# Fitting a nanobody to a Streptomyces mobile element transfer protein

An arginine on a loop of the target stood out in the starting complex, where it paired with aspartates of the binder and lay against a phenylalanine ring. The target was a Mobile element transfer protein from Streptomyces, possibly a single domain of it, and the binder was a 120-residue nanobody. Every structure and binding outcome described here was computed rather than measured.

Target sequence: MSTNTPWPEGVIARYPTRGGATVDVTPRPKYRVPDAHTGECRGCGKLAYSERSLDTWALRHADTCRTTPRPDRA

Starting nanobody: QVQLQESGGGLVQAGGSLRLSCAASGSISSINFIDWDRQAPGKQRELVATIGSGGNTYYADSVKGRFTISRDNAKNTVYLQMNSLKPEDTAVYYCNADVLRRGGRYYDYWGQGTQVTVSS

A model of the two together, with the target as the first chain:
Amino acid sequence: MSTNTPWPEGVIARYPTRGGATVDVTPRPKYRVPDAHTGECRGCGKLAYSERSLDTWALRHADTCRTTPRPDRA
Amino acid sequence: QVQLQESGGGLVQAGGSLRLSCAASGSISSINFIDWDRQAPGKQRELVATIGSGGNTYYADSVKGRFTISRDNAKNTVYLQMNSLKPEDTAVYYCNADVLRRGGRYYDYWGQGTQVTVSS
Repeated sequence: MSTNTPWPEGVIARYPTRGGATVDVTPRPKYRVPDAHTGECRGCGKLAYSERSLDTWALRHADTCRTTPRPDRA
Repeated sequence: QVQLQESGGGLVQAGGSLRLSCAASGSISSINFIDWDRQAPGKQRELVATIGSGGNTYYADSVKGRFTISRDNAKNTVYLQMNSLKPEDTAVYYCNADVLRRGGRYYDYWGQGTQVTVSS
């Protein structure tokens, strides 16, 4: 990453996808589930949730997802 | 500050449907993820469904194909449509909002819960 743009707030890991987007991982600590995380693909929009790690899911999804990043639009 | 209030719970026969609402006192457009969780007596609270700010959804395997989460940002409300209800769905249902702010702080907001009871 060579830009001055910070990571989206709350994201602790970003996995580049084949389509040029990222899978973003965000902690979701909750009562009695302190290690929960949500993963979101910024290409295809797929969400995942785990009470542990999402690293394996995120790597697998990133390796197969070819959807290009969608520009923000109304 | 965001306050959440669940409603729409009740007693329903197996196979029936209910729609839960989670009304927010503030804007939900800045909230990254909103969840429905549930807790049955004597069990741990479990995630049921998640909706992201872009409308993408996640469902626990136990409810896939039967429950649908949705959000209406104009009404500051998140819904859980529950179809084909089973006695195993009996629980208190909670909505939870995870608000991310600049500076890295995490806030989560919980409602008080709404009881869903599914009779056989």

Numbering runs sequentially along each chain, with no antibody scheme. That arginine, R28, formed salt bridges with binder D35 and D98, while nearby K30 paired with binder D35 and D37. Along the target's strands, binder N56 hydrogen-bonded to E40 and binder Y58 covered L47, A48 and Y49. Each design was built on the best one so far, the incumbent, and compared with it.

## Around the target's R28 and K30

In the first design, F33W rendered the binder far less sticky toward the target in the prediction. The CDR1 phenylalanine had rested on target T26, R28 and T38, but with tryptophan no reliable pose emerged. The larger ring may have been hard to accommodate in this background.

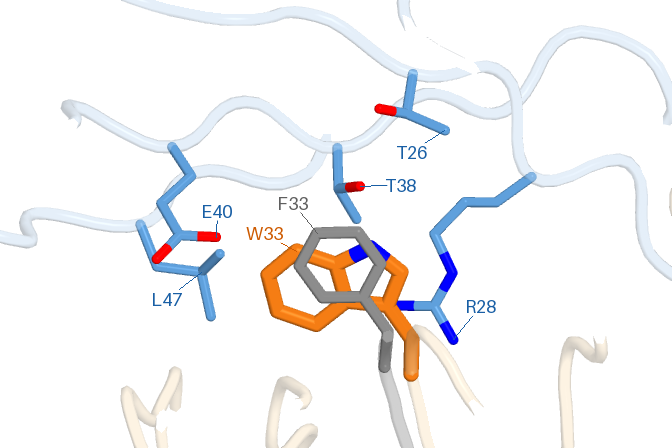
F33W near target T26, R28, T38, E40 and L47, with the old side chain in gray, the new one in orange and target residues in blue. Each close-up shows one of several predicted models, with close polar atoms joined by dashes; the text counts only contacts that most of the models share.

Taken alone, the D108N variant was predicted to bind more tightly than the incumbent. This CDR3 aspartate had only grazed target P29, whereas the asparagine settled against target K30. Removing a negative charge near a lysine is not an obvious gain, but a neutral amide may be easier to shield from water. D108N was carried forward.

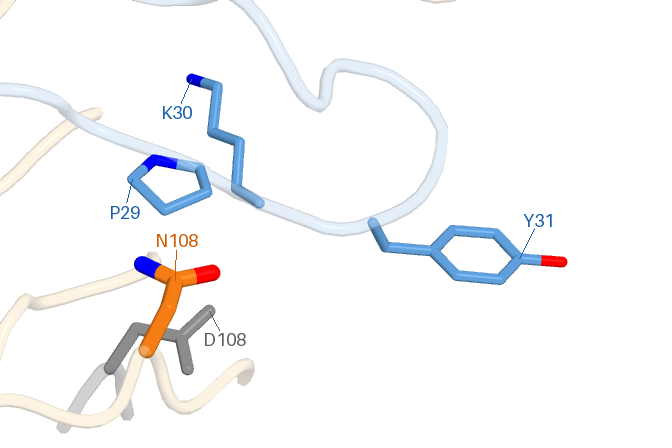
D108N beside target P29, K30 and Y31.

When F33W was introduced into this new incumbent, predicted binding held about steady. Both rings touched target R28, T38 and L47, with tryptophan trading T26 for E40. CDR3 gained contacts with target E9 and G10, while binder N56 and D98 lost packing on target G45 and R28, respectively. The changes seemed to cancel, and F33 stayed.

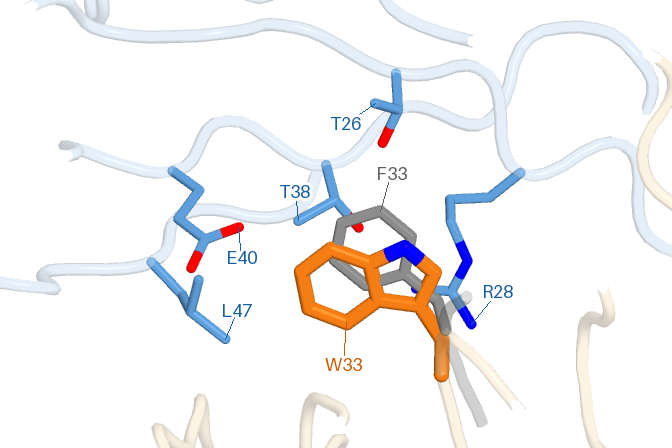
F33W among target T26, R28, T38, E40 and L47.

## The E9 loop and the L47 to Y49 strand

With T57I/L100K, predicted binding went down sharply. Position 57 in CDR2 only brushed target L47 with either side chain. In CDR3, lysine turned leucine's faint contact with target E9 into a salt bridge, while binder D98 stopped packing on target R28. These contacts hardly explained so large a loss, and neither substitution could be blamed individually. A new salt bridge was evidently no guarantee of improvement.

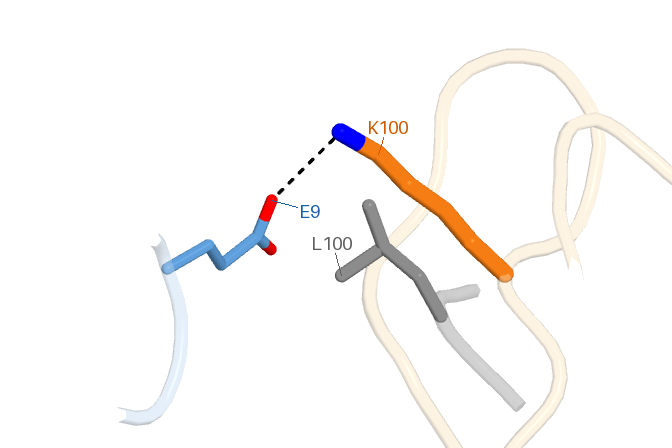
L100K next to target E9.

Y58D left the modelled binder much less sticky toward the target. The CDR2 tyrosine had lain across target L47, A48 and Y49, and the aspartate design could not be placed with confidence. A short, charged side chain was probably a poor replacement for a ring on this largely nonpolar surface.

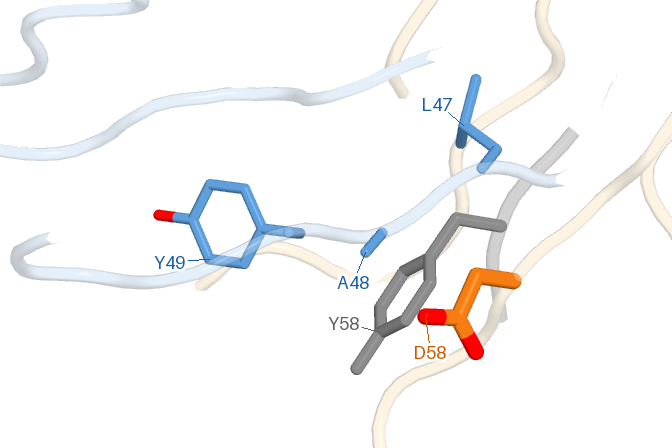
Y58D at target L47, A48 and Y49.

On its own, the L100F variant was expected to bind about as tightly as the incumbent. Where leucine had hardly reached target E9, phenylalanine lay against E9, G10 and T26. Binder Y106 picked up target P29, but binder F33 let go of target L47. The added contact brought no clear benefit, so the substitution was not adopted.

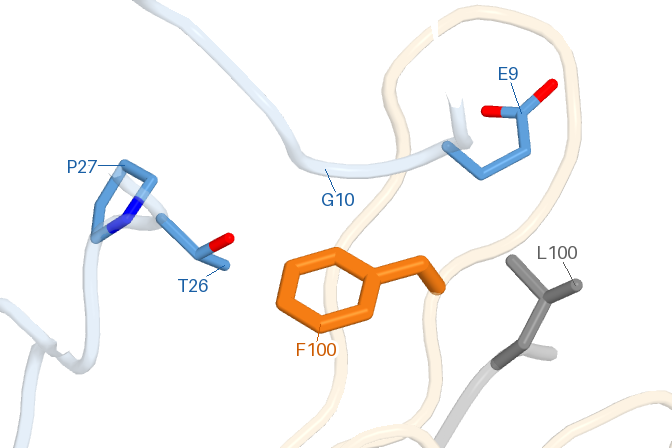
L100F with target E9, G10, T26 and P27.

Introducing Y58N gave far looser predicted binding. Asparagine still touched target L47 but lacked tyrosine's contacts with A48 and Y49. Since this neutral residue fared badly as aspartate had, the loss of the broad ring was a likelier common cause than charge.

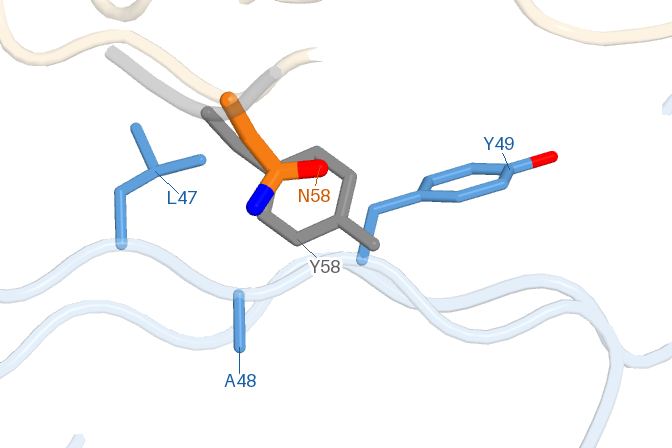
Y58N facing target L47, A48 and Y49.

## The charged residues R28 and E40

When D98N was made in CDR3, computed binding fell steeply. Asparagine remained against target R28, but the aspartate's salt bridge was gone and the binder's pose shifted. The two side chains are almost the same shape, which suggested that the negative charge helped hold the binder in place.

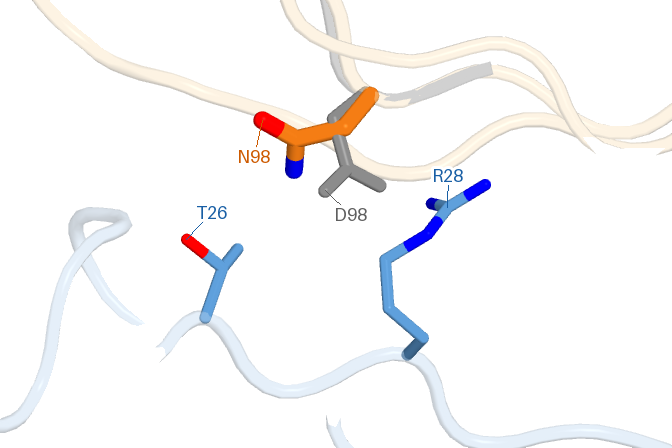
D98N near target T26 and R28, with the old binder laid onto the new pose.

In the model, G52S/G54A made the binder stickier toward the target. In CDR2, G52 had scarcely touched target L47, whereas serine packed against it and hydrogen-bonded to target E40. A54 lightly met E40, where glycine had made no lasting contact. Elsewhere, binder N96 gained a hydrogen bond to target K30, and binder L100 and Y106 engaged target G10, although binder F33 and W110 each lost some packing.

A small hydroxyl suits a carboxylate, and replacing glycines can stiffen a loop, so either substitution could have helped. Both entered the incumbent, joining D108N.

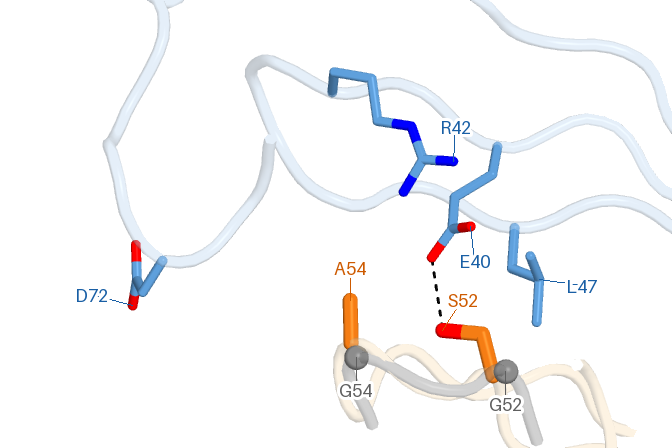
G52S/G54A with target E40, R42 and L47.

Taken together, S52T/Y58H was predicted to bind far less tightly than the incumbent. No dependable pose remained to show whether serine's bond to target E40 or tyrosine's cover of target L47 to Y49 survived. The result agreed with the earlier losses at position 58, though threonine could have contributed too.

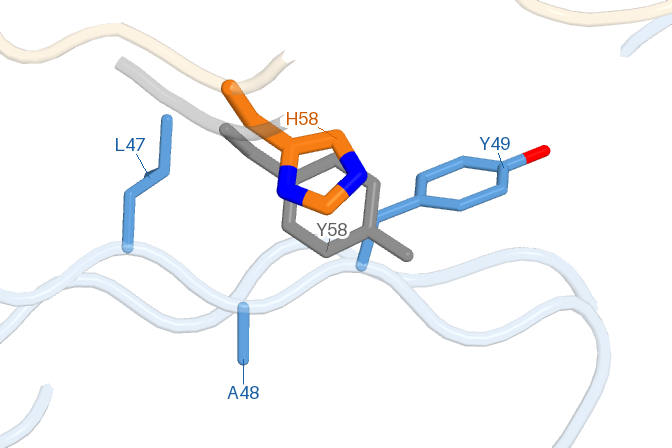
Y58H beside target L47, A48 and Y49.

Introducing N56Q loosened predicted binding greatly. The CDR2 asparagine had hydrogen-bonded to target E40 and rested on G45. Glutamine touched target G45 and L47 but lost that bond, and binder N96 lost its bond to target K30. One extra methylene probably carried the amide out of position.

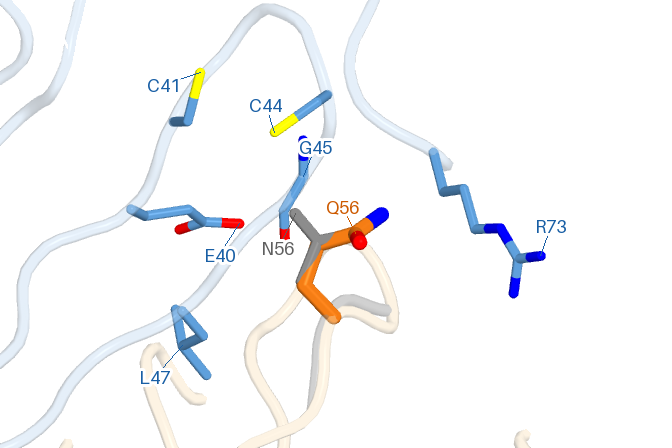
N56Q near target E40, G45 and L47.

## The strand surface around T38 and E40

With F33W made in the incumbent that now carried S52 and A54, expected binding went down. Tryptophan kept target R28 and T38, gave up T26, and extended to E40 and L47. Binder S52 lost its packing on target L47 as binder N56 gained it, hinting that the larger ring disturbed the fit of CDR2.

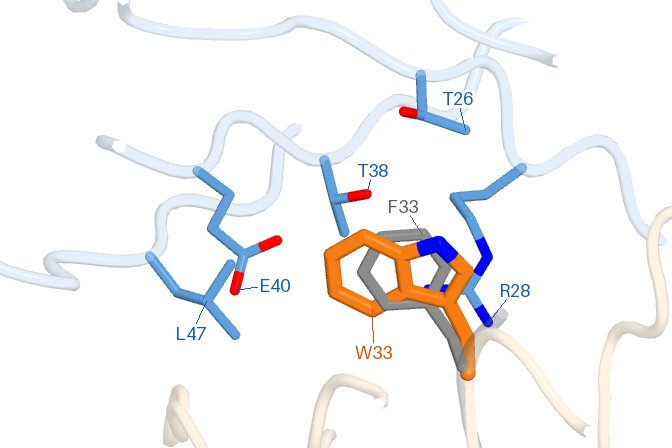
F33W against target T26, R28, T38, E40 and L47.

F33W/S52T rendered the binder far less sticky in the prediction. Threonine preserved serine's hydrogen bond to target E40 and its contact with L47, and also packed on E40. Tryptophan, however, retained only target R28, while binder Y106 left target G10 and binder D98 lost packing on R28. The drop exceeded that for F33W alone, suggesting that threonine's extra methyl group added to the crowding.

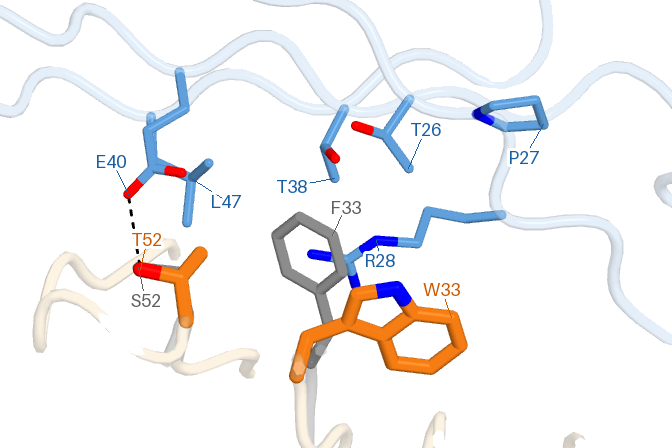
F33W/S52T amid target T26, R28, T38, E40 and L47.

As a pair, N56K/N108L was expected to bind much less tightly than the incumbent. N56 had bonded to target E40, and N108 had by then been only skimming target P29 and K30. The variant had no trustworthy pose. Lysine might seem a natural partner for glutamate, but like glutamine it may have been too long, and leucine's share of the loss was unknown.

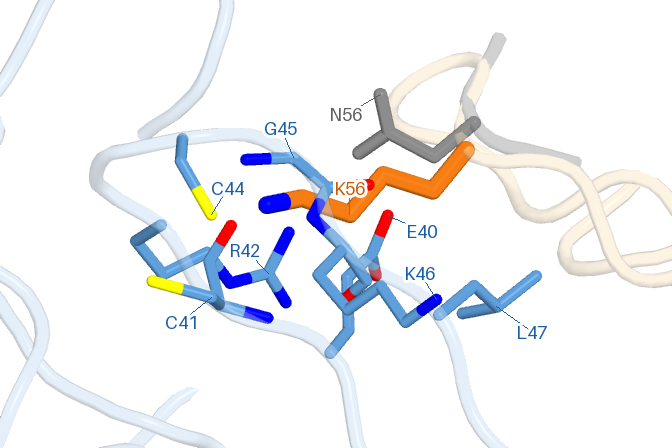
N56K near target E40, G45 and L47, with the variant laid onto the earlier design's pose.

Introducing S52L led to much looser computed binding. Serine had bonded to target E40 and packed on target L47, while the leucine design found no settled pose. Leucine cannot donate a side-chain hydrogen bond, and its bulk probably did not fit where glycine and serine had.

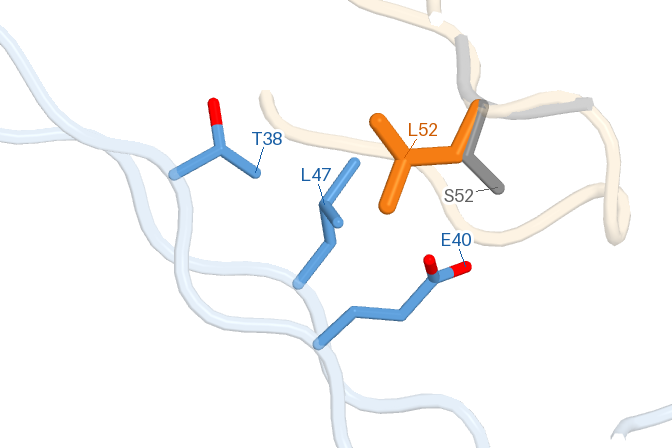
S52L by target T38, E40 and L47, with the variant laid onto the earlier design's pose.

With S52D/D98V, predicted binding dropped heavily, and the binder again could not be placed reliably. Aspartate put a negative charge where serine had bonded to target E40, and valine removed the charge that had paired with target R28. Either could have been damaging, and this design did not separate them.

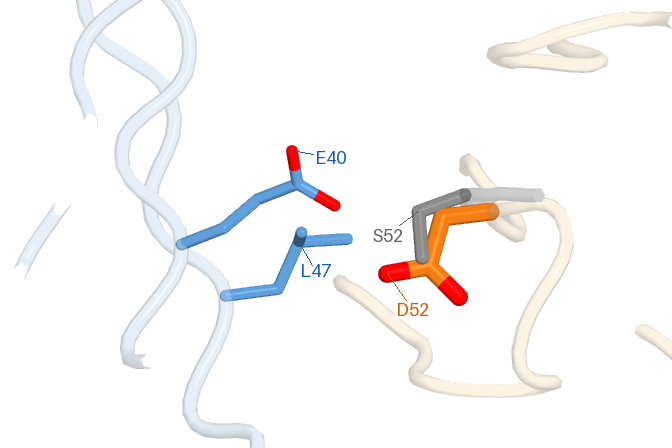
S52D next to target E40 and L47.

## From the E9 loop to T26 and R28

In the background containing S52 and A54, L100F made the modelled binder stickier toward the target. Leucine had packed on target E9 and G10, and phenylalanine added T26. Binder D35 and D37 gained hydrogen bonds to target Y31, against which D37 also packed. Meanwhile, D37 lost its salt bridge to target K30, and binder S52 and D98 lost some packing.

The ring touched the same residues as in the earlier L100F design, so its benefit apparently depended on how the rest of the interface was seated. L100F was carried forward.

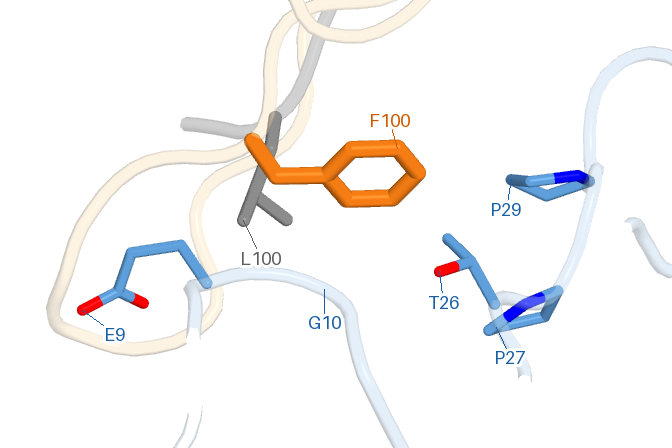
L100F over target E9, G10, T26, P27 and P29.

Added on its own, F33W gave a variant predicted to bind less tightly than this incumbent. Tryptophan again exchanged target T26 for E40 and L47. Binder D37 recovered its salt bridge to target K30, but binder D35 and D37 both lost their hold on target Y31. That loss may have outweighed the gains, and F33 was retained.

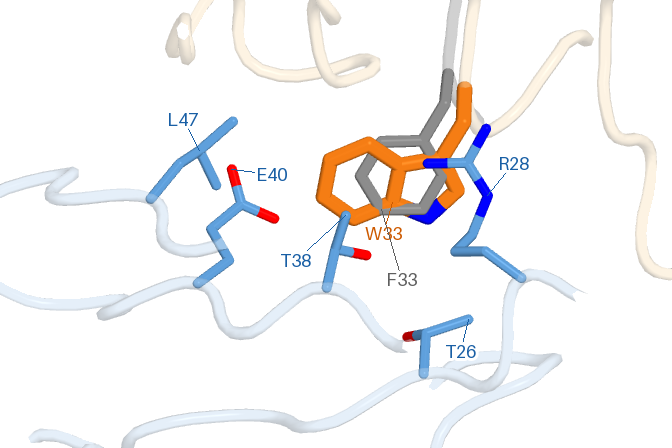
F33W alongside target T26, R28, T38, E40 and L47.

## What the target wants from a binder

The best design carried G52S/G54A/L100F/D108N. Its interface was modelled with confidence, and it was predicted to bind far better than the starting nanobody.

Final nanobody: QVQLQESGGGLVQAGGSLRLSCAASGSISSINFIDWDRQAPGKQRELVATISSAGNTYYADSVKGRFTISRDNAKNTVYLQMNSLKPEDTAVYYCNADVFRRGGRYYNYWGQGTQVTVSS

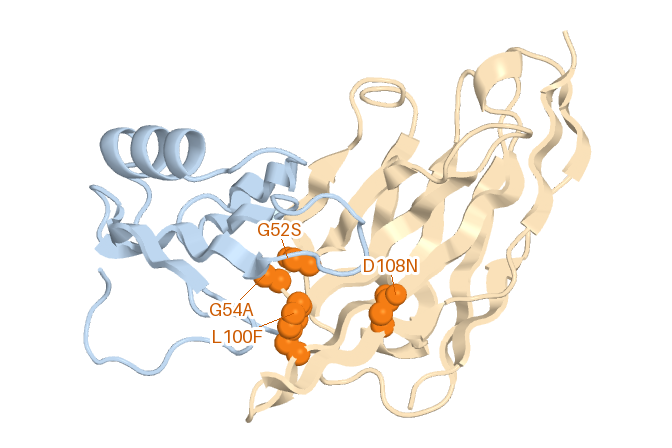
The whole final complex, with the target in pale blue, the binder in pale orange and the side chains that differ from the start as orange spheres.

The predictions favored acidic side chains facing the target's R28 and K30. In the final model, binder D35 and D98 paired with both, and neutralizing D98 had been costly. The neutral amides of binder N96 and N108 lay against K30, while binder D35 and D37 bonded to target Y31. Of these positions, only 98 and 108 were varied.

At target E40, the predictions favored short, neutral hydrogen-bond donors: serine at binder position 52, adopted together with A54, and asparagine at 56. They also favored aromatic rings of the appropriate size. Binder Y58 covered target L47 to Y49, F33 sat on target T26, R28 and T38, and F100 lay over target E9, G10 and T26, although F100 helped only after CDR2 had changed.

The substitutions to avoid, by these predictions, were smaller polar residues at binder position 58, anything bulkier than serine at 52, longer side chains at 56 and loss of the charge at 98. Tryptophan at 33 was at best neutral. Extra contacts counted for little by themselves, and the same substitution could fare differently once other parts of the binder had changed.